The binder covered a surface built mostly from loops, with a few helical residues, on tum1, the probable 3-mercaptopyruvate sulfurtransferase of Schizosaccharomyces pombe.

Target sequence: MFSVGKKISFILPIKGVLQKLKDNAQKTVLLDATWYLPTDTKNGKKEYLESRLPGAQYFDIDEAKDHKNPLPHMLPPADEFASYVGKLGIDRNTNVIIYDRKGFFSSPRVFWTFKVFGHEHVFLFPNAFNAWKTEGLELETGEPRTPKPVVYEGAKLNKDLVASFDDIVKVIESPDAAGVHIVDARAHERFLGNVPESRPGLASGHIPTSINIPFTETTAAGITAPKPEEDLEKVFSSHGLTDKSVPIITSCGSGVTASVLFAALKECGFKDVRVYDESWSGYGKRANEDSSLLATGP

Starting minibinder, 80 residues: DKYVRIRISGVDPEILRMFAEEVQRIAEKYGVKVEIYVDGDTIEITLRGLSEDTAEWLILELRFLAYELGIKVEVEFRKE

Structure prediction before any mutation:
Amino acid sequence: MFSVGKKISFILPIKGVLQKLKDNAQKTVLLDATWYLPTDTKNGKKEYLESRLPGAQYFDIDEAKDHKNPLPHMLPPADEFASYVGKLGIDRNTNVIIYDRKGFFSSPRVFWTFKVFGHEHVFLFPNAFNAWKTEGLELETGEPRTPKPVVYEGAKLNKDLVASFDDIVKVIESPDAAGVHIVDARAHERFLGNVPESRPGLASGHIPTSINIPFTETTAAGITAPKPEEDLEKVFSSHGLTDKSVPIITSCGSGVTASVLFAALKECGFKDVRVYDESWSGYGKRANEDSSLLATGP
Amino acid sequence: DKYVRIRISGVDPEILRMFAEEVQRIAEKYGVKVEIYVDGDTIEITLRGLSEDTAEWLILELRFLAYELGIKVEVEFRKE
Repeated sequence: MFSVGKKISFILPIKGVLQKLKDNAQKTVLLDATWYLPTDTKNGKKEYLESRLPGAQYFDIDEAKDHKNPLPHMLPPADEFASYVGKLGIDRNTNVIIYDRKGFFSSPRVFWTFKVFGHEHVFLFPNAFNAWKTEGLELETGEPRTPKPVVYEGAKLNKDLVASFDDIVKVIESPDAAGVHIVDARAHERFLGNVPESRPGLASGHIPTSINIPFTETTAAGITAPKPEEDLEKVFSSHGLTDKSVPIITSCGSGVTASVLFAALKECGFKDVRVYDESWSGYGKRANEDSSLLATGP
Repeated sequence: DKYVRIRISGVDPEILRMFAEEVQRIAEKYGVKVEIYVDGDTIEITLRGLSEDTAEWLILELRFLAYELGIKVEVEFRKE
């Protein structure tokens, strides 16, 4: 009797992280992807400069973006992504292990960004600082290590992981024929349209046909880690997401928390998951000008 | 005794009601007690019966909720 193949997780426990760091055959880079909400007094880059996991480099999601696009956090052009990560000492064969100080909040956005540009050796390390301390390992302080820049070749946008506004329109114009679930990671009251959006010019509501799974339903201990896989499957099935072959597009306010859902869905074996990078920041402007794009309520 | 206190002022009463309702749902998730005090256009929410670790995660969820609802909050954690 052959054994059922086990899924290889991109979410690494501390032992998996340490094993990759010890491996001499393939370079491993730790990325600190800590990002805080604009209303937070903390600053991720400042914290990184004070202390970090040994040898970690900082990935700034507000710097590694499309600077020509007024929308927040939009994916950079492929050549600018390549230049950015190459300056961090990352080439196409580098193992990239991504953490954030909140645990499982901004690191999935960076994970998704690497996957989008075809980087397959990318992993998430939730609850990293707590796990590091529990193993009795010390943090690095003082001046961060300066990486030796490398050339990153072959960055190319994978359209199978990114949804466009046109993709959304196709779904809402023919929802039964499209067979796609649009999943909104925002707070329930924003989804319902019961509160005004904080940014001007955005409609209040959601994409027609979409379902609401606030991203915190998929996390444990606040936002420190994803829930265990069996609990994630219960969350998704309670919202009607049981067929792992059905395409899913995740959305949120600006693409950060939609990436938390992306990672959680992929961990559960959903095969076709895309992130709508514009999310409500772009869609909500269009929906304000065209009511056929807007739904409110449950 | 440990508590998390949230203070909000100058916000539409309907938004404050929705925020308070979501705070109650989050507090239930963490098994903490919630007390609400209203004085004019100011609401003060106090969450009690929590560890320091629970308070840190609770504060993160509350700040994220406030951000999503477009409200500014003062959040305080105290040990007494």

All structures and binding outcomes here were computed predictions, not measurements. Each candidate was made from, and compared with, the best design so far, called the parent. Residues belong to the binder unless marked as the target's. The starting design had no reliable placement on the target.

I15L+M18K+E22W, all in helix 1, was a non-event for predicted binding. The candidate fared as poorly as the start, and neither docked convincingly enough for contacts to be read.

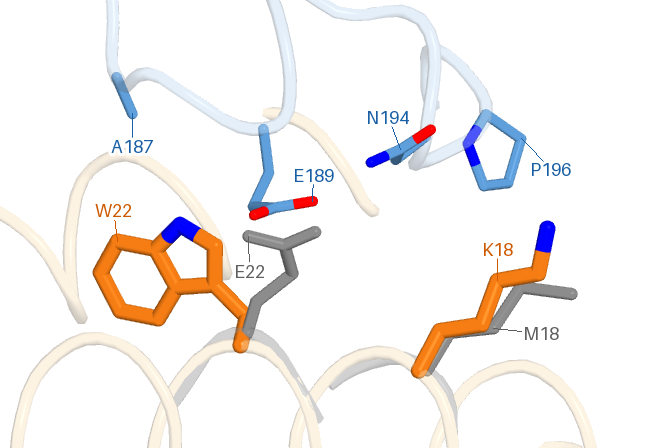
M18K and E22W near target A187, E189 and N194, with the parent overlaid on the new pose, old side chains gray, new ones orange and target residues blue. Here and below, any dashes link polar atoms that lie close in one sampled model; a bond that most other predictions lack is treated as absent in the text.

With I15L+M18K+Y67F, predicted binding stayed as poor as the parent's. Pairing the helix 1 changes with the loss of a hydroxyl in helix 2 left the placement unresolved, and nothing was kept.

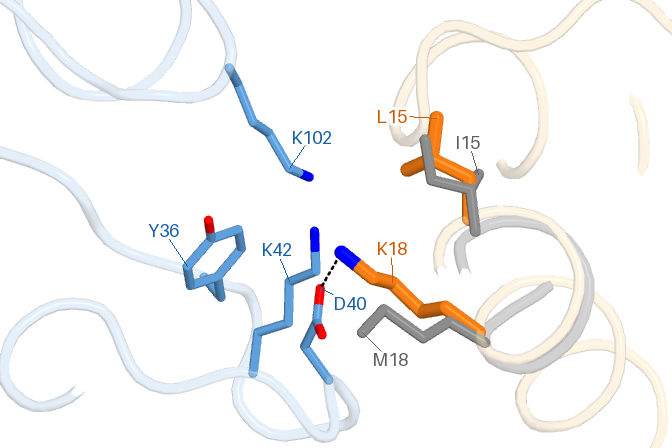
M18K and I15L near target Y36, D40, K42 and K102, with the parent overlaid.

Relative to the parent, I15L+M18K+F64W was expected to bind just as poorly. Even with a larger ring on helix 2, the binder found no definite position, so the start remained the parent.

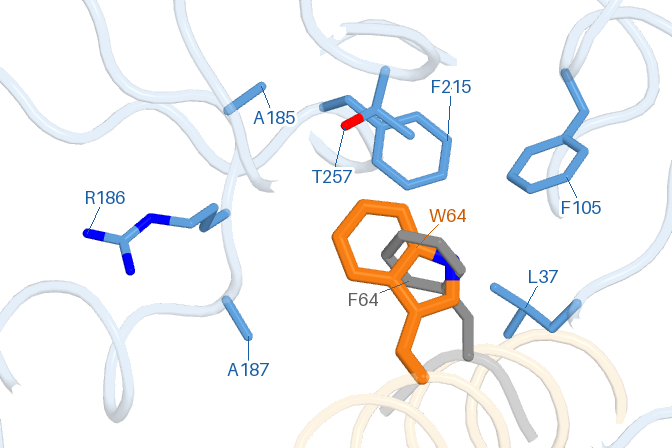
F64W among target L37, F105, A187 and F215.

I15L+M18K+L60F was a gain for predicted binding, and all three mutations were carried forward. The pose was still uncertain, so contacts could not explain it. The helix 1 pair had brought no gain with other partners, which suggested a role for the new ring at 60 in helix 2, alone or together with them.

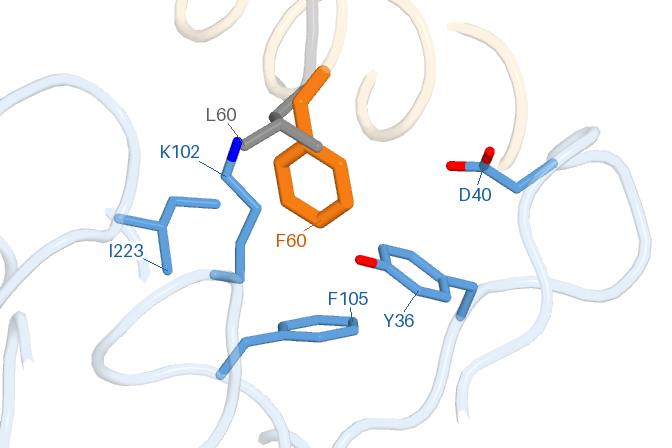
L60F beside target Y36, K102, F105 and I223.

For K29R, in helix 1, modelled binding held about level with the parent. The lysine had no dependable contacts to compare, and the arginine, which preserved the positive charge, only grazed target T216. It was not kept.

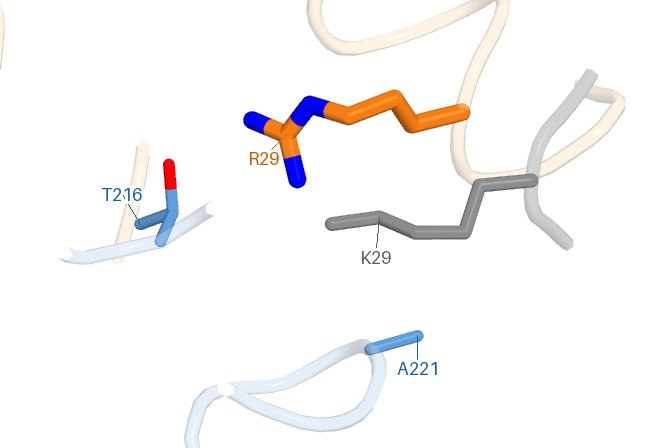
K29R near target T216 and A221.

Compared with the parent, E22R+Q24I+F64W was predicted to bind worse and was dropped. It reversed a charge and removed an amide in helix 1 while enlarging a ring in helix 2. Neither design had a trustworthy pose, so the cause stayed open.

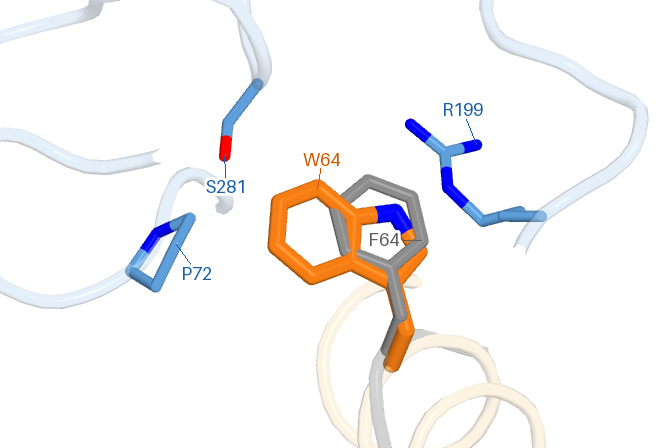
F64W near target P72, R199 and S281, with the parent overlaid.

F60M+F64W was a loss for predicted binding, and the parent stood. Trading a rigid ring at 60 for flexible methionine may have undone the earlier gain, but there were no reliable contacts to separate this from the effect of tryptophan.

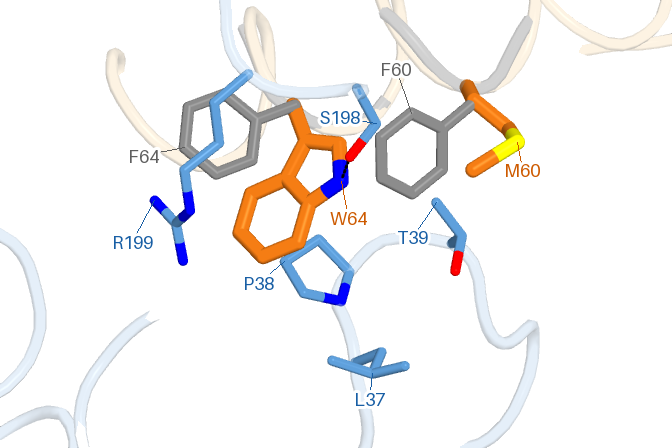
F64W and F60M near target L37, P38, T39 and S198, with the parent overlaid.

With E61Y, predicted binding improved, and the candidate became the parent. The binder now had a defined pose, in which Y61 of helix 2 rested against target T216 and its neighbour F60 met target Y36, K102, F105 and I223. A tyrosine ring plausibly covered the threonine better than glutamate, whose charge is costly to shield from water.

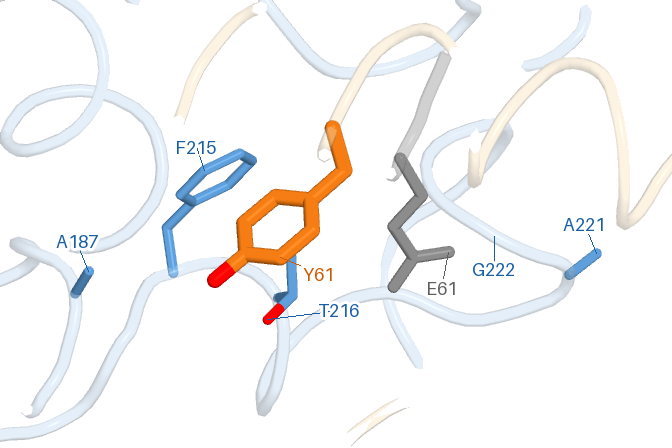
E61Y beside target F215, T216, A221 and G222.

Relative to the parent, E22Y+K29R+Y61E was expected to bind about the same and was not adopted. Glutamate at 61 gave up the packing on target T216, only brushing it and target G222, while R29 just reached target A221. Position 22, previously without a lasting contact, now packed against target E189 and hydrogen-bonded to it. That new contact may have offset the loss at 61.

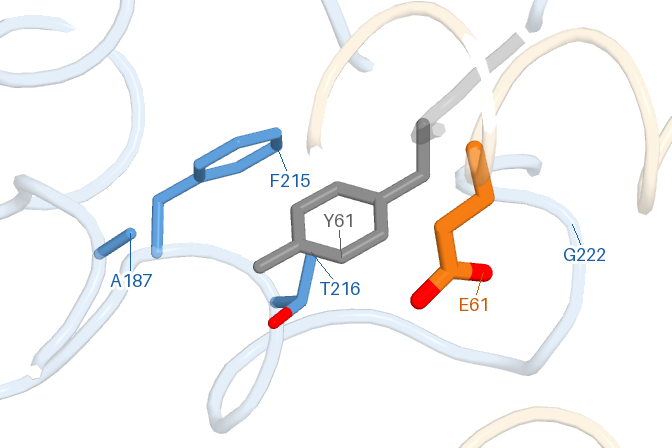
Y61E near target A187, F215, T216 and G222.

F60L+Y61Q was a large loss for predicted binding and was discarded. It removed both the ring lying among target Y36, K102, F105 and I223 and the ring on target T216, and the pose became uncertain. Leucine and glutamine probably offered too little flat, nonpolar surface to hold helix 2 in place.

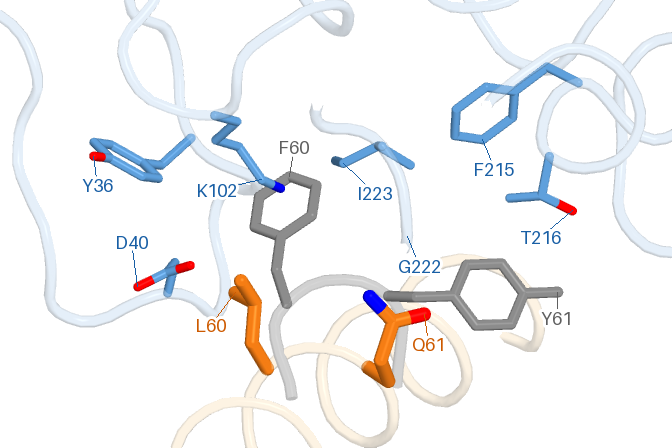
F60L and Y61Q near target Y36, K102, T216 and I223.

For W57Y+F60L+Y67H, modelled binding deteriorated sharply, and the parent was retained. Besides the contacts of F60, the parent had W57 against target A221 and G222, and Y67 against target L37 and T39. Shrinking all three helix 2 side chains left no credible placement, presumably through lost packing, though their shares could not be told apart.

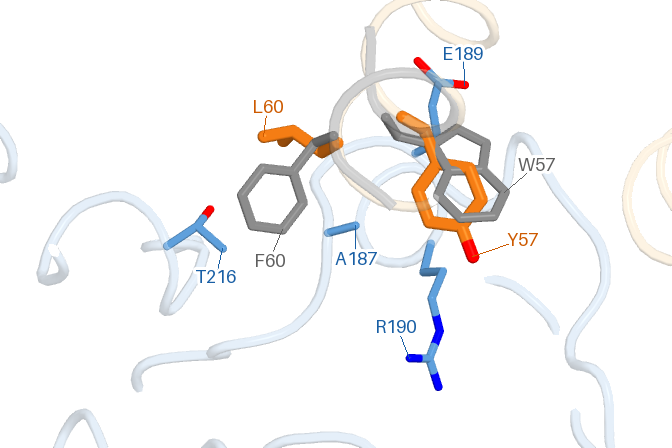
W57Y and F60L near target A187, E189, R190 and T216, with the parent overlaid.

Against the parent, F60L+Y61E+L69M was predicted to bind far worse and was set aside. Positions 60 and 61 returned to their starting residues, and L69 in helix 2, which had leaned on target V195, became methionine. The defined pose disappeared, in keeping with the other candidates that had removed both rings or several like them.

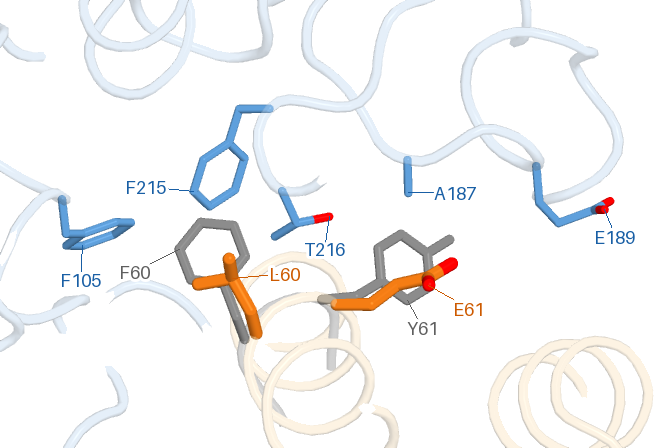
F60L and Y61E near target F105, E189, F215 and T216, with the parent overlaid.

F60L+Y61E+F64Y was a gain for predicted binding and became the parent. The pose shifted: L60 kept target K102 and I223 but lost target Y36 and F105, E61 only skimmed the surface, and W57 left target G222. Where F64 had met target L37, F105 and F215, Y64 met target F105, F215 and T216. The same two reversions had fared badly alongside L69M, so tyrosine was the likely source of the gain. Its hydroxyl may have suited the partly polar surroundings, although no hydrogen bond was seen.

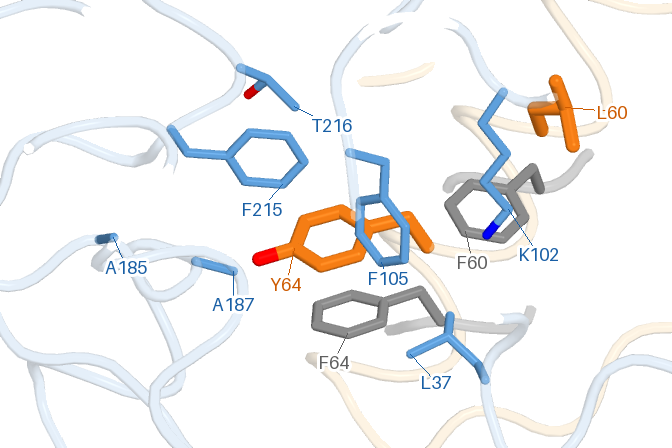
F64Y and F60L among target L37, K102, F105, F215 and T216.

With K18R+E22M+Y64F, predicted binding fell steeply, and the candidate was rejected. In the parent, K18 had formed a salt bridge with target E189, E22 had no regular partner, and Y64 lay against target F105, F215 and T216. The candidate had no settled pose. Since arginine preserved the charge at 18, the missing hydroxyl at 64 was a reasonable suspect, though not an isolated one.

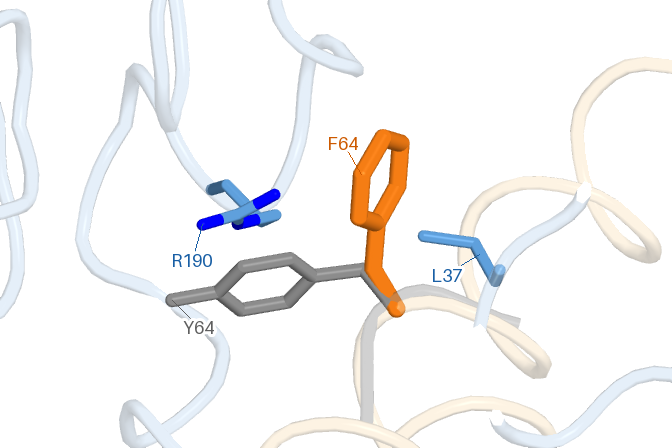
Y64F near target L37 and R190, with the parent overlaid.

Relative to the parent, W57F+Y64F was expected to bind far worse and was also dropped. W57 had rested on target A221, and with both side chains trimmed the binder could no longer be placed reliably. Two large losses sharing Y64F suggested that this parent, lacking rings at 60 and 61, depended on its tyrosine at 64.

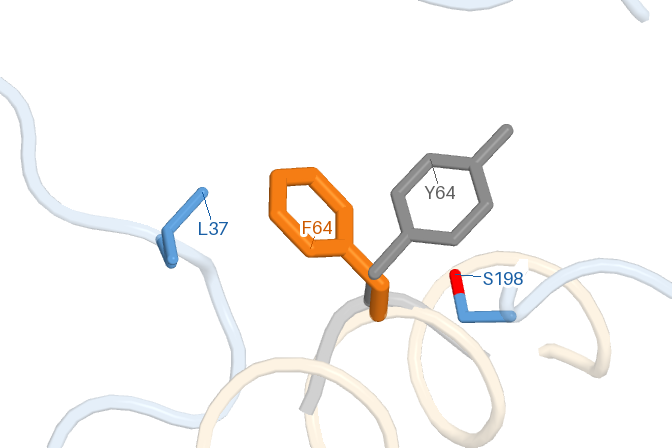
Y64F near target L37 and S198, with the parent overlaid.

L60F+E61Y was a large gain for predicted binding, and both mutations were carried forward. F60 added target Y36 and F105 to the leucine's contacts, and Y61 replaced a glancing touch with packing on target T216, G222 and I223. Elsewhere, L15 reached target E189 and W57 regained target G222. The rings seemed to fill space that leucine and glutamate had left open. This candidate differed from the earlier E61Y parent only by F64Y, so tyrosine at 64 was also favored over phenylalanine with both rings present.

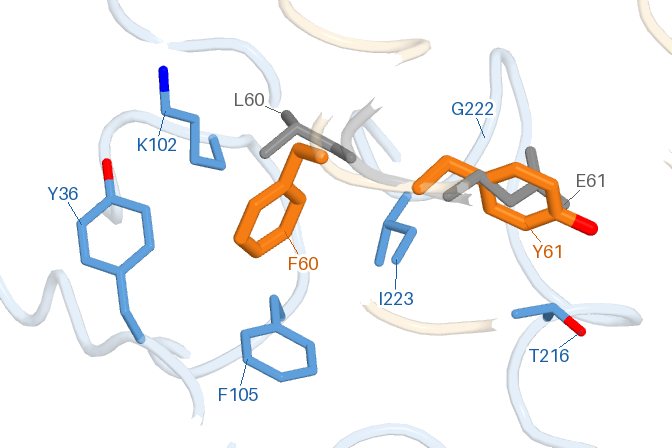
L60F and E61Y among target Y36, K102, F105, T216, G222 and I223.

For V32I+Y64W+V75I, modelled binding was essentially unchanged, and the parent stayed. Positions 32, in a loop, and 75, in strand 4, made no persistent target contact before or after. W64 kept the tyrosine's contacts with target L37, F215 and T216, added target F105 and A187, and lost target I223. R63 picked up target D40 while Y61 left target G222, so the gains and losses may have cancelled.

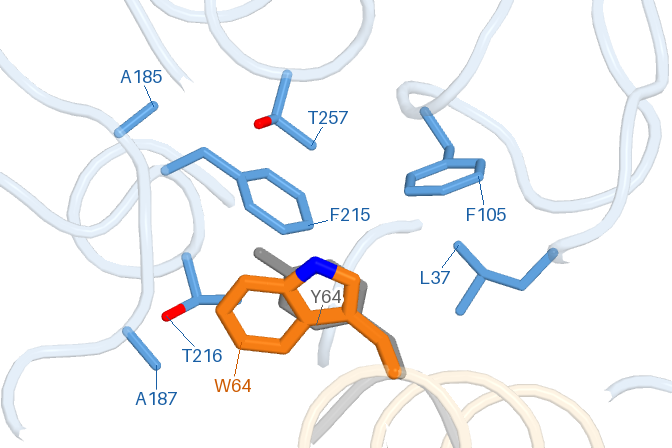
Y64W among target L37, F105, A187, F215 and T216.

Compared with the parent, K33E+Y64W+L69M was predicted to bind better and was kept. W64 exchanged target I223 for target A187 while holding target L37, F215 and T216, and M69 lay against target E189 as leucine had. E56 gained a salt bridge with target K42, and Y61 lost target G222. Position 33, in strand 2, stayed out of regular contact, although its charge reversal might have acted at a distance. Y64W had just appeared in a neutral combination, and no single mutation could be credited.

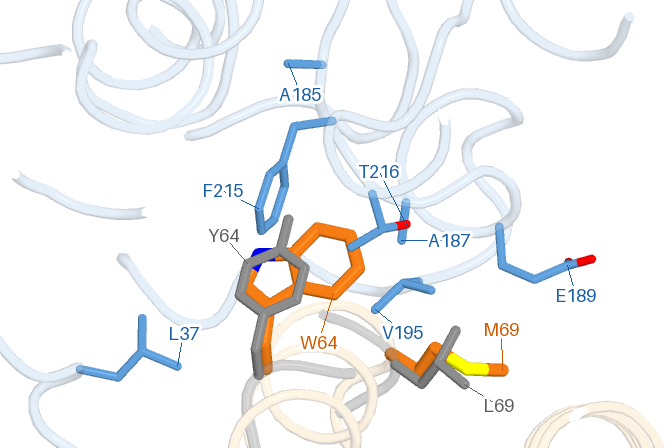
Y64W and L69M near target L37, A187, E189, V195, F215 and T216.

That candidate was the best overall, with a confidently modelled interface and far better predicted binding than the start. It carried I15L+M18K+K33E+L60F+E61Y+F64W+L69M.

Final sequence: DKYVRIRISGVDPELLRKFAEEVQRIAEKYGVEVEIYVDGDTIEITLRGLSEDTAEWLIFYLRWLAYEMGIKVEVEFRKE

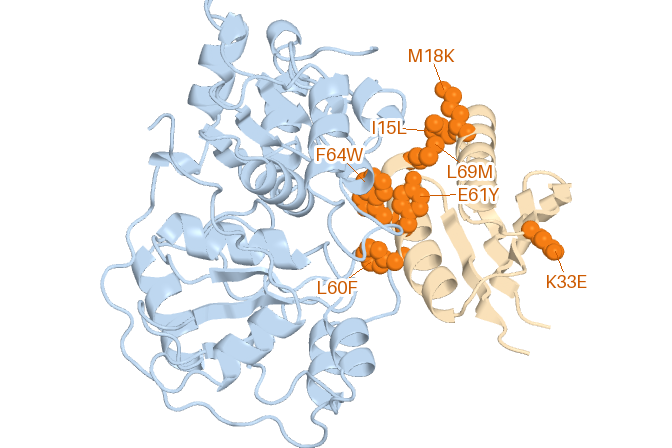
The whole final complex, with the target pale blue, the binder pale orange and side chains that differ from the start as orange spheres.

For this target, the predictions favored a row of aromatic side chains along helix 2. Phenylalanine suited position 60, against target Y36, K102, F105 and I223, and tyrosine suited 61, over target T216. At 64, beside target L37, F215 and T216, tyrosine outperformed phenylalanine. Tryptophan served there when F60 and Y61 were both present, but with L60 and E61 it did poorly where tyrosine gave a defined pose. W57, on target A221, G222 and T224, and Y67, on target L37, P38 and T39, completed the row.

Around that row, the best model paired opposite charges: K18 with target E189, E56 with target K42, and E68 with target R190, with E68 also hydrogen-bonding to the backbone of target A187. L15 and M69 added packing at target E189, and Y30 at target A221, though none of these outer residues was tested alone. The predictions disfavored shrinking several helix 2 rings together, and especially giving up F60 without a tyrosine at 64.